Client: Which surface of the target, a cupin domain-containing protein from Flavobacteriales, does this 84-residue minibinder cover?

Target sequence: MKVKKNPKTQLLSEGKVFKNLKMMAEANTIGPKHLSVEESVLVILKGKAVLKINDKEYALEVGETKIIPGGIEHYLEIIEDTEAIHIMPVDNKIKILIE

Starting binder: MTFEELKEELIQEVEEEDLYYVKEPQKVKKEAIEQIKKVNSYEELEKVFIYKIRKLLKEGDDDIALAWYSFKNQLEYAEEELKQ

The predicted pose of the binder on its target:
């Protein structure tokens, strides 16, 4: 059974161009569906997750990297307790999806 | 769990969020917690969050709106626990 839960995020460092966030999420959870303006990079440090974009799924395991395109809705399903680094432009904005 | 237990859990999650993108994160959190404490049902709480997000977006306070959006996502988790 999968439970909706926000991943924990923490700003690790910020430069002029990029910021680096630590992401931690519990096994058997689903992160919120969202999109951001700019593309970003997700680097898996521990665990296993699935990136869902439209009708496609991308398995993510330790040591794998993924470019998450800007402007496209996506979410993560967490298979095992996961830790990742999320790299994005400093001015990247998440678009709020409410009706 | 009871709705009051839901509120306590949501307040804890709000307190724990890192709002690195918000100029005054403790002020934003304090306001959200005050609103959570005032409501008496999940439906009322959800309406308060949606109203607040829409108002902030209209006023151009996008970073604060994003914080409330993150709090609202936490609320969906708490709703699922109420149903169990």
């Amino acid at each position: 059974m999968k439970v909706k839960k926000n991943p924990k995020t923490q700003l690790l460092s910020e430069g002029k161009v990029f910021k680096n966030l630590k992401m931690m999420a519990e096994a058997n959870t689903i992160g919120p569906k969202h999109l951001s303006v700019e593309e970003s990079v997700l680097v898996i440090l521990k665990g296993k997750a699935v990136l869902k974009i439209n009708d496609k799924e991308y398995a993510l395991e330790v040591g794998e990297t993924k470019i998450i395109p800007g402007g496209i809705e996506h979410y993560l399903e967490i298979i095992e307790d996961t830790e990742a680094i999320h790299i994005m432009p400093v001015d990247n904005k998440i678009k709020i999806l409410i009706e | 769990m009871t709705f009051e237990e839901l509120k306590e859990e949501l307040i804890q999650e709000v307190e724990e969020e890192d709002l690195y993108y918000v100029k005054e994160p403790q002020k934003v959190k304090k306001e959200a917690i005050e609103q959570i404490k005032k409501v008496n049902s999940y439906e009322e709480l959800e309406k308060v969050f949606i109203y607040k997000i829409r108002k902030l977006l209209k006023e151009g306070d996008d970073d604060i709106a994003l914080a409330w959006y993150s709090f609202k996502n936490q609320l969906e988790y708490a709703e699922e626990e109420l149903k169990q």

Consultant: It lies across the target's lysine-rich N-terminal stretch, neighbouring strands and an isoleucine-rich C-terminal loop. The structures and binding effects discussed here are all computed predictions rather than measurements. Each design adds binder mutations to the parent, meaning the best design so far.

Client: What does E46R+D61N+A78I do? None of the original residues keeps contact with the target.

Consultant: Predicted binding is weaker, and the design cannot be placed reliably on the target. The contacts offer no explanation.

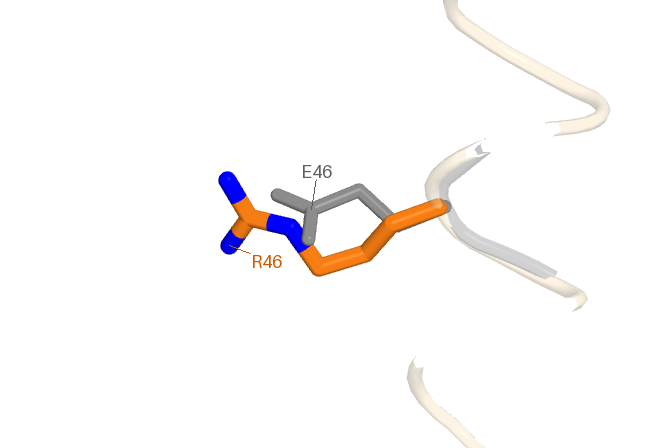
E46R is laid onto the parent's pose, with no target residue close enough to draw; close-ups show old side chains gray, new ones orange and target residues blue. Here and below, any dashes link polar atoms that lie close in one sampled model; the text counts only contacts that most of the models share.

Client: And L66Y, in helix 4? The leucine rests against target I94 and I96.

Consultant: The modelled interaction gets stronger, making this the parent. Tyrosine keeps both partners and reaches target P32 and H34, while the pose shifts and binder E13 gains a salt bridge to target K5. Either the broader packing or the repositioning could be responsible.

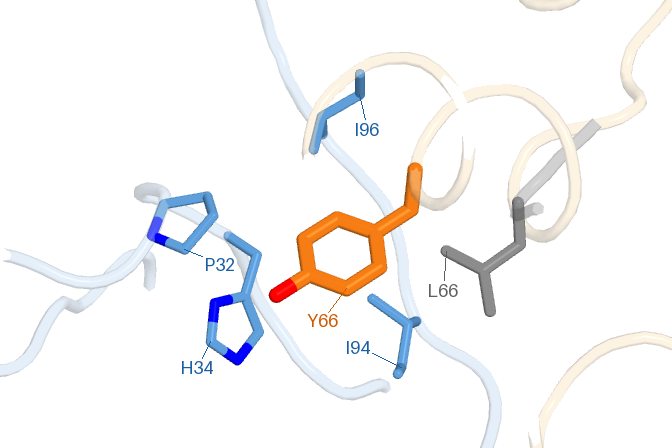
L66Y is shown with target P32, H34, I94 and I96.

Client: What about Y21P+S70G+N73S? Binder Y21 touches target I94, S70 and N73 hydrogen-bond to target N6, and N73 also meets target P32.

Consultant: It is a much poorer predicted binder, with no dependable pose. Smaller side chains may give up packing, and glycine may loosen helix 4, but their effects cannot be separated.

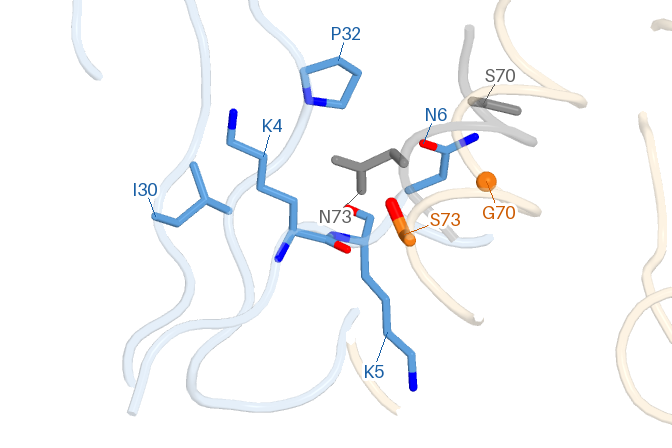
N73S and S70G appear near target K4, K5, N6, I30 and P32.

Client: How does Y20W+K72L+Q74N fare? Binder loop residue Y20 touches target T9 and L21, K72 has no regular partner, and Q74 contacts target K4, K5 and N6.

Consultant: Predicted binding is stronger, and all three are carried forward. W20 hydrogen-bonds to target T9 and spreads over Q10, L11, K19, L21 and I94. Binder N74 makes a backbone hydrogen bond with target K4, while L72 stays unengaged. The larger ring plausibly covers the strands better, though its contribution is not isolated.

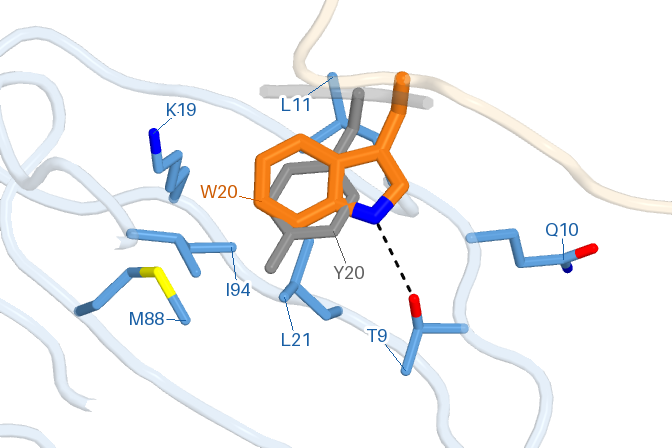
Y20W faces target T9, Q10, L11, K19, L21 and I94.

Client: And L10F+D62M+Y66L? Binder L10 grazes target V3, D62 meets target K95, and Y66 covers target P32, H34, I94 and I96.

Consultant: The modelled interaction gets much weaker, and the placement is uncertain. Losing the ring and an acid beside a target lysine may both contribute.

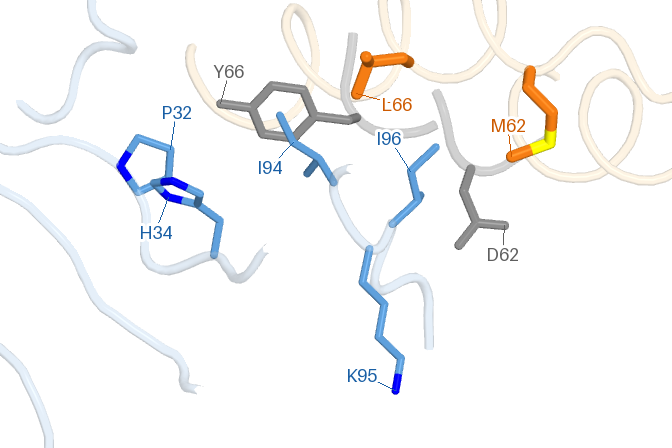
Y66L and D62M are shown with target P32, H34, I94, K95 and I96.

Client: What of L57D+Y66L+E81M? In helix 3, L57 touches target I96 and I98; binder Y66 sits as before, and E81 has no lasting contact.

Consultant: Predicted binding is much weaker. Neither D57 nor M81 engages the target, and L66 keeps only target I94 and I96. A charged aspartate probably suits the isoleucine patch poorly, and the lost ring may add to the cost.

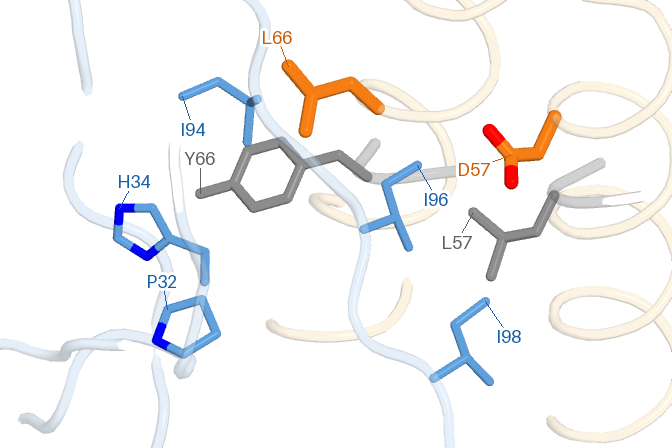
Y66L and L57D appear beside target P32, H34, I94, I96 and I98.

Client: Consider L6F+D18Y+Y42L. Binder L6 contacts target M1, K2 and V3, D18 touches target Q10, and Y42 meets target M1.

Consultant: That is a far poorer predicted binder. Y18 spans target T9, Q10 and L11, but F6 loses target K2, L42 disengages, and binder W20 loses its hydrogen bond to target T9. Those losses may outweigh the added packing.

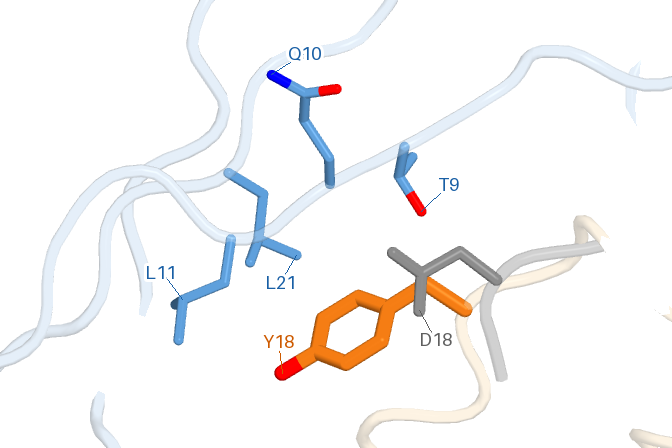
D18Y is drawn with target T9, Q10, L11 and L21.

Client: And Y42F+L57K+Y69N? Binder Y42 touches target M1, L57 target I96 and I98, and Y69 target P32 and I96.

Consultant: The modelled interaction gets far weaker, leaving no trustworthy pose. Placing two polar side chains against the nonpolar surface around target I96 is a plausible cause.

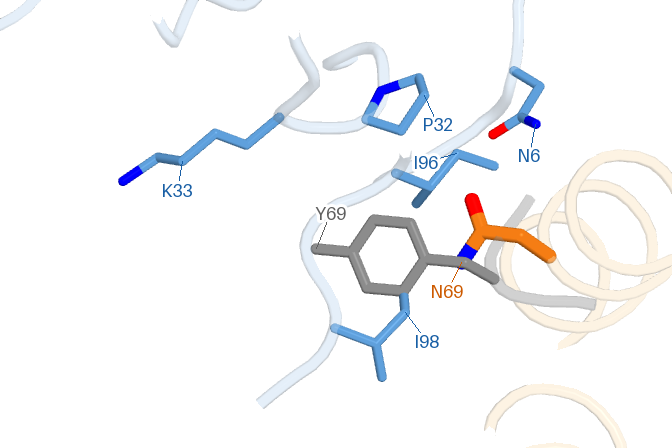
Y69N is shown with target N6, P32, K33, I96 and I98.

Client: What happens with D18T+S70L+A78V? Binder D18 touches target Q10, S70 hydrogen-bonds to target N6, and A78 just brushes target M1.

Consultant: This is a better predicted binder and becomes the parent. T18 hydrogen-bonds to the backbone of target T9, and V78 has no stable contact. L70 keeps its backbone bond to target N6 while packing against N6 and P32. Binder D62 and D63 gain salt bridges to target K95 and K93, respectively. Added packing and charge pairing may both help.

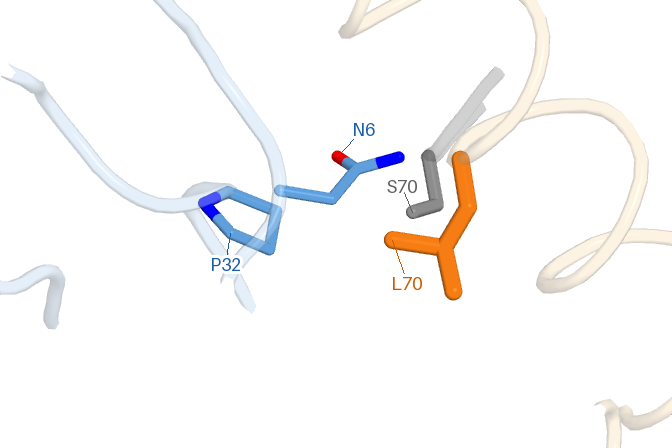
S70L appears beside target N6 and P32.

Client: What about Y66I alone? The tyrosine now hydrogen-bonds to target H34 and lies against H34, I94 and I96.

Consultant: Predicted binding is essentially unchanged, so the parent stays. Isoleucine retains only target I94 and I96, suggesting that nonpolar packing there is enough in this parent. Leucine had those same partners in the starting design, so contacts alone do not explain why it trailed tyrosine.

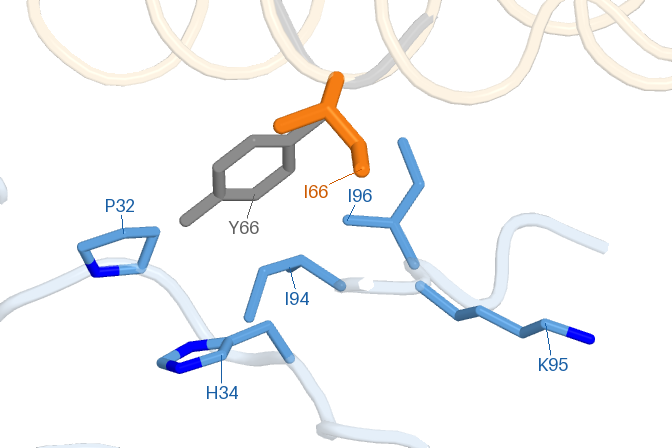
Y66I is drawn with target P32, H34, I94, K95 and I96.

Client: And L70I? The leucine nestles against target N6 and P32.

Consultant: The modelled interaction gets much weaker. Isoleucine keeps the backbone hydrogen bond and the contact with target P32, but stops packing against target N6. Branching next to the backbone probably gives it the wrong shape for this spot.

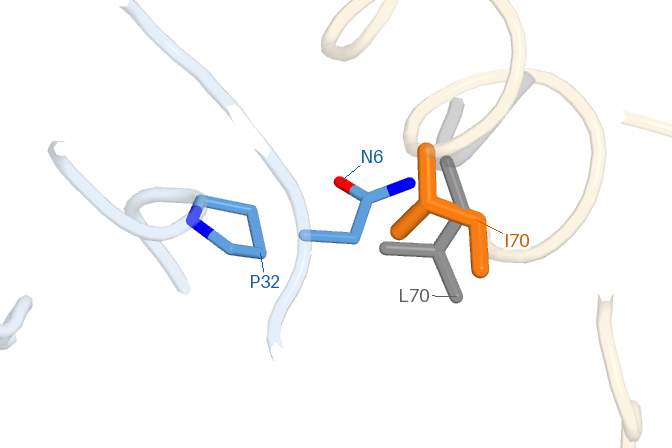
L70I is shown with target N6 and P32.

Client: How about I53F+Y66M+L70V? Binder I53 touches target I98, Y66 target H34, I94 and I96, and L70 target N6 and P32.

Consultant: Predicted binding is far weaker, with no reliable placement. Valine branches like isoleucine and may share its difficulty at position 70, though the other mutations could also matter.

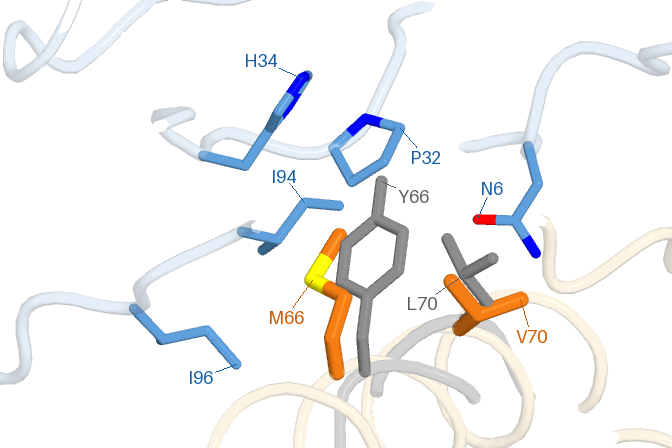
Y66M and L70V appear with target N6, P32, H34, I94 and I96.

Client: What does E16K+R54K+I64K do? Binder E16 forms a salt bridge with target K8, R54 touches target E99 and bonds to its backbone, and I64 has no regular partner.

Consultant: The modelled interaction gets stronger, so this becomes the parent. K54 keeps the backbone bond and rests against target I98, K16 only skims target K8, and K64 remains unengaged. The new packing may help, but the contacts do not clearly explain a gain that comes with losing a salt bridge.

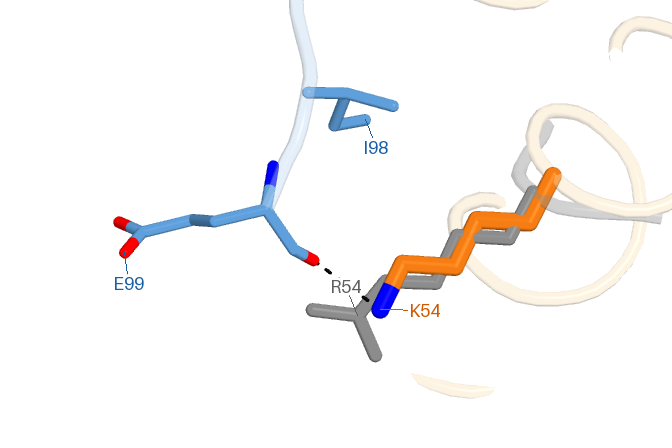
R54K is drawn beside target I98 and E99.

Client: And E76R? This helix 4 glutamate lies against target V3 and K4 and hydrogen-bonds to the latter's backbone.

Consultant: It is a much poorer predicted binder. Arginine gives up those contacts and merely grazes target E99, while binder L57 loses target I96. A long, positive side chain is probably unwelcome beside the target's N-terminal lysines.

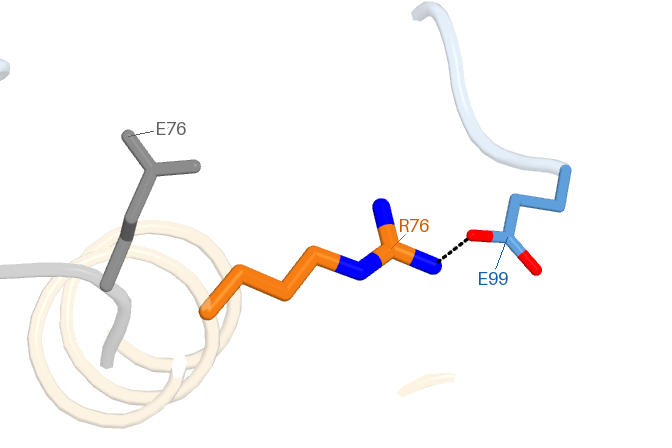
E76R is shown near target E99, with the parent laid onto the new pose.

Client: What of T18Y+N73M+Y77D? Binder T18 bonds to target T9, N73 contacts target N6 and P32, and Y77 touches target K5 and pairs backbones with target K4.

Consultant: Predicted binding is much weaker, and the pose is unresolved. Disrupted hydrogen bonds and the missing ring against target K5 are possible causes.

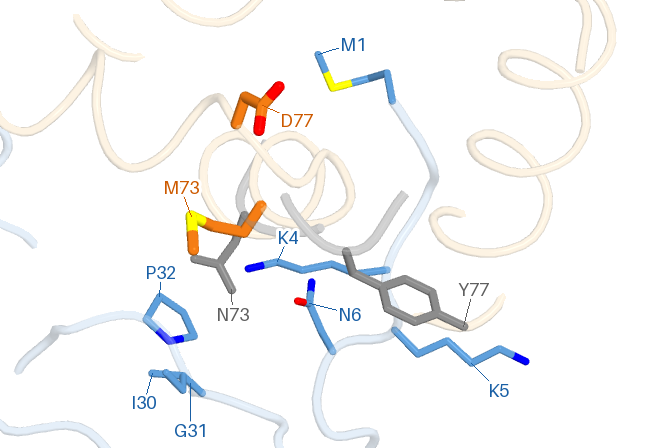
N73M and Y77D appear with target residues including K4, K5, N6 and P32.

Client: And L70T, replacing the leucine against target N6 and P32?

Consultant: The modelled interaction gets far weaker. Threonine keeps only the backbone bond to target N6, and binder Y66 loses its hydrogen bond to target H34. This short, branched side chain seems unable to fill the space.

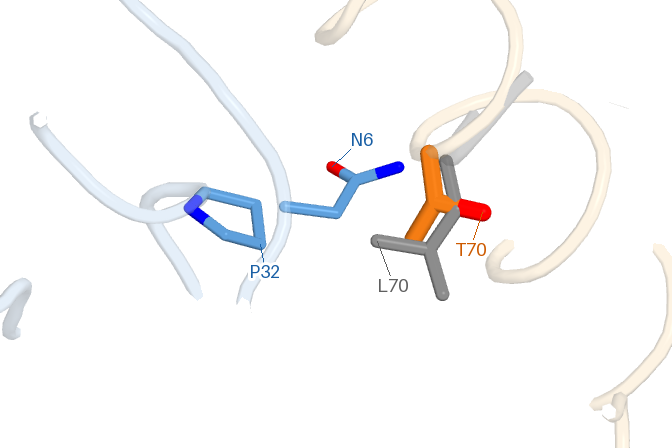
L70T is drawn with target N6 and P32.

Client: How does E80I fare? The glutamate, near the end of helix 4, touches target V3.

Consultant: The design is a far poorer predicted binder. Isoleucine makes no lasting contact, and the pose shifts, bringing binder K16 near the similarly charged target K5 and breaking the salt bridge from binder D63 to target K93. The glutamate may help align the helix with this positive surface.

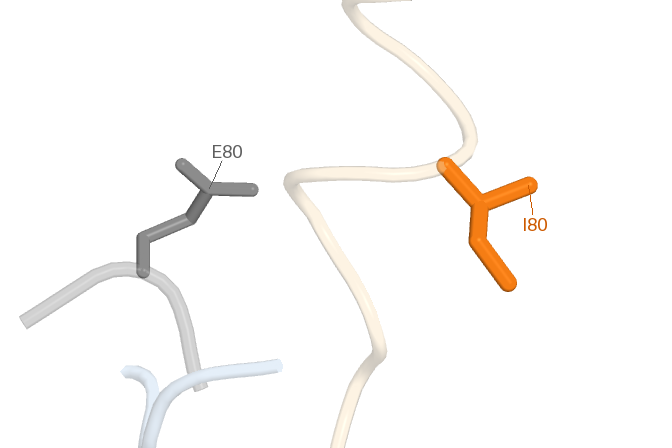
E80I is shown with the parent laid onto the new pose and no target residue close enough to draw.

Client: What about L70M, at that leucine contacting target N6 and P32?

Consultant: Predicted binding is weaker, though by less than with isoleucine or threonine. Methionine preserves the same contacts, so they do not explain the drop; its flexible chain may cost more to hold still.

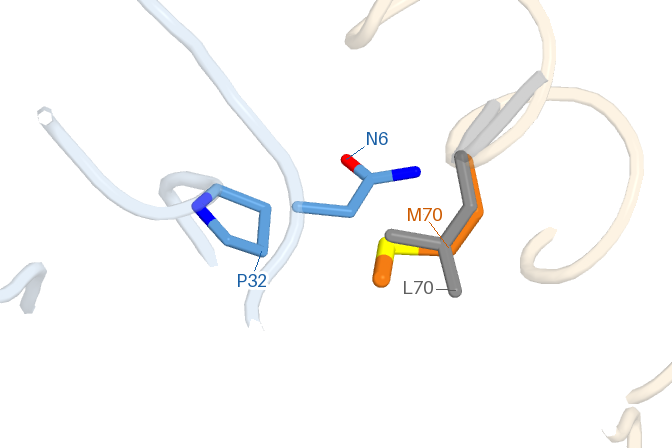
L70M appears beside target N6 and P32.

Client: And W20Q+L70Q+N73M? Binder W20 bonds to target T9 and covers L11, K19 and L21, while binder L70 and N73 both contact target N6 and P32.

Consultant: The modelled interaction gets much weaker. Q20 keeps the hydrogen bond but loses target L11 and K19, and Q70 loses target P32. M73 packs more widely but forfeits the bond to target N6. Its extra contacts apparently cannot offset these losses.

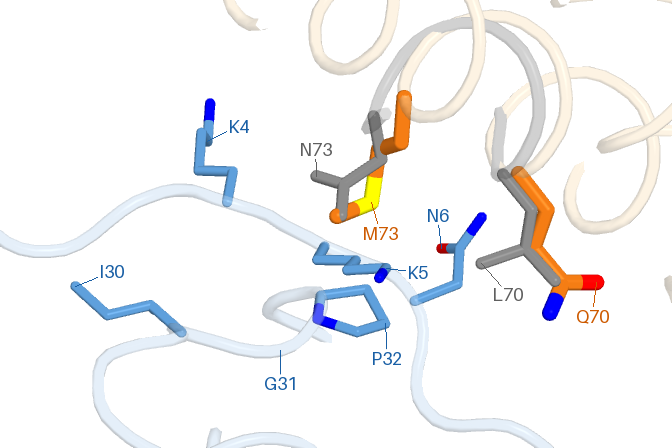
N73M and L70Q are shown with target K4, K5, N6, I30, G31 and P32.

Client: Which design comes out best overall?

Consultant: The one carrying E16K+D18T+Y20W+R54K+I64K+L66Y+S70L+K72L+Q74N+A78V. It is a far better predicted binder than the start, with a confidently modelled interface.

Its sequence: MTFEELKEELIQEVEKETLWYVKEPQKVKKEAIEQIKKVNSYEELEKVFIYKIKKLLKEGDDDKAYAWYLFLNNLEYVEEELKQ

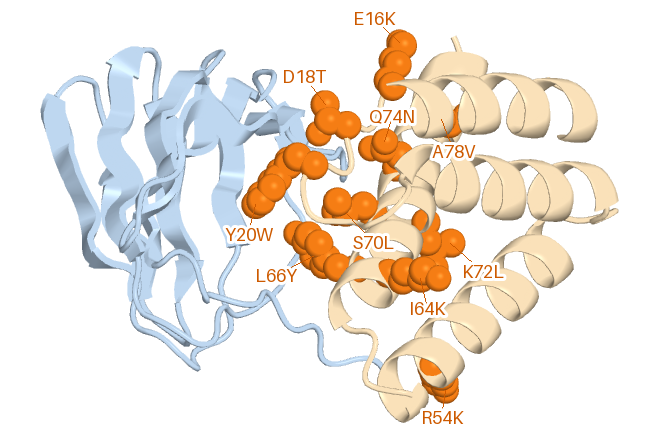
The whole final complex has the target pale blue and the binder pale orange, with side chains that differ from the start as orange spheres.

Client: So what does this target want from a binder?

Consultant: The predictions favor a closely fitted helix 4. Single mutations support leucine at binder position 70 against target N6 and P32, tyrosine or isoleucine at 66 against target I94 and I96, and glutamates at 76 and 80 beside the target's lysine-rich N-terminus.

Grouped mutations and contacts suggest, less firmly, binder W20 over the strands, N73 and N74 hydrogen-bonding to target N6, and Y77 against target K5. They also point to binder I53, L57 and Y69 covering target I96 and I98, and acids at 62 and 63 facing target K95 and K93.

The predictions disfavor short, polar or beta-branched residues at 70, arginine at 76, isoleucine at 80 and, tentatively, charge at 57. Hydrophobicity alone is a poor guide here, since even swapping leucine for isoleucine can make predicted binding much weaker.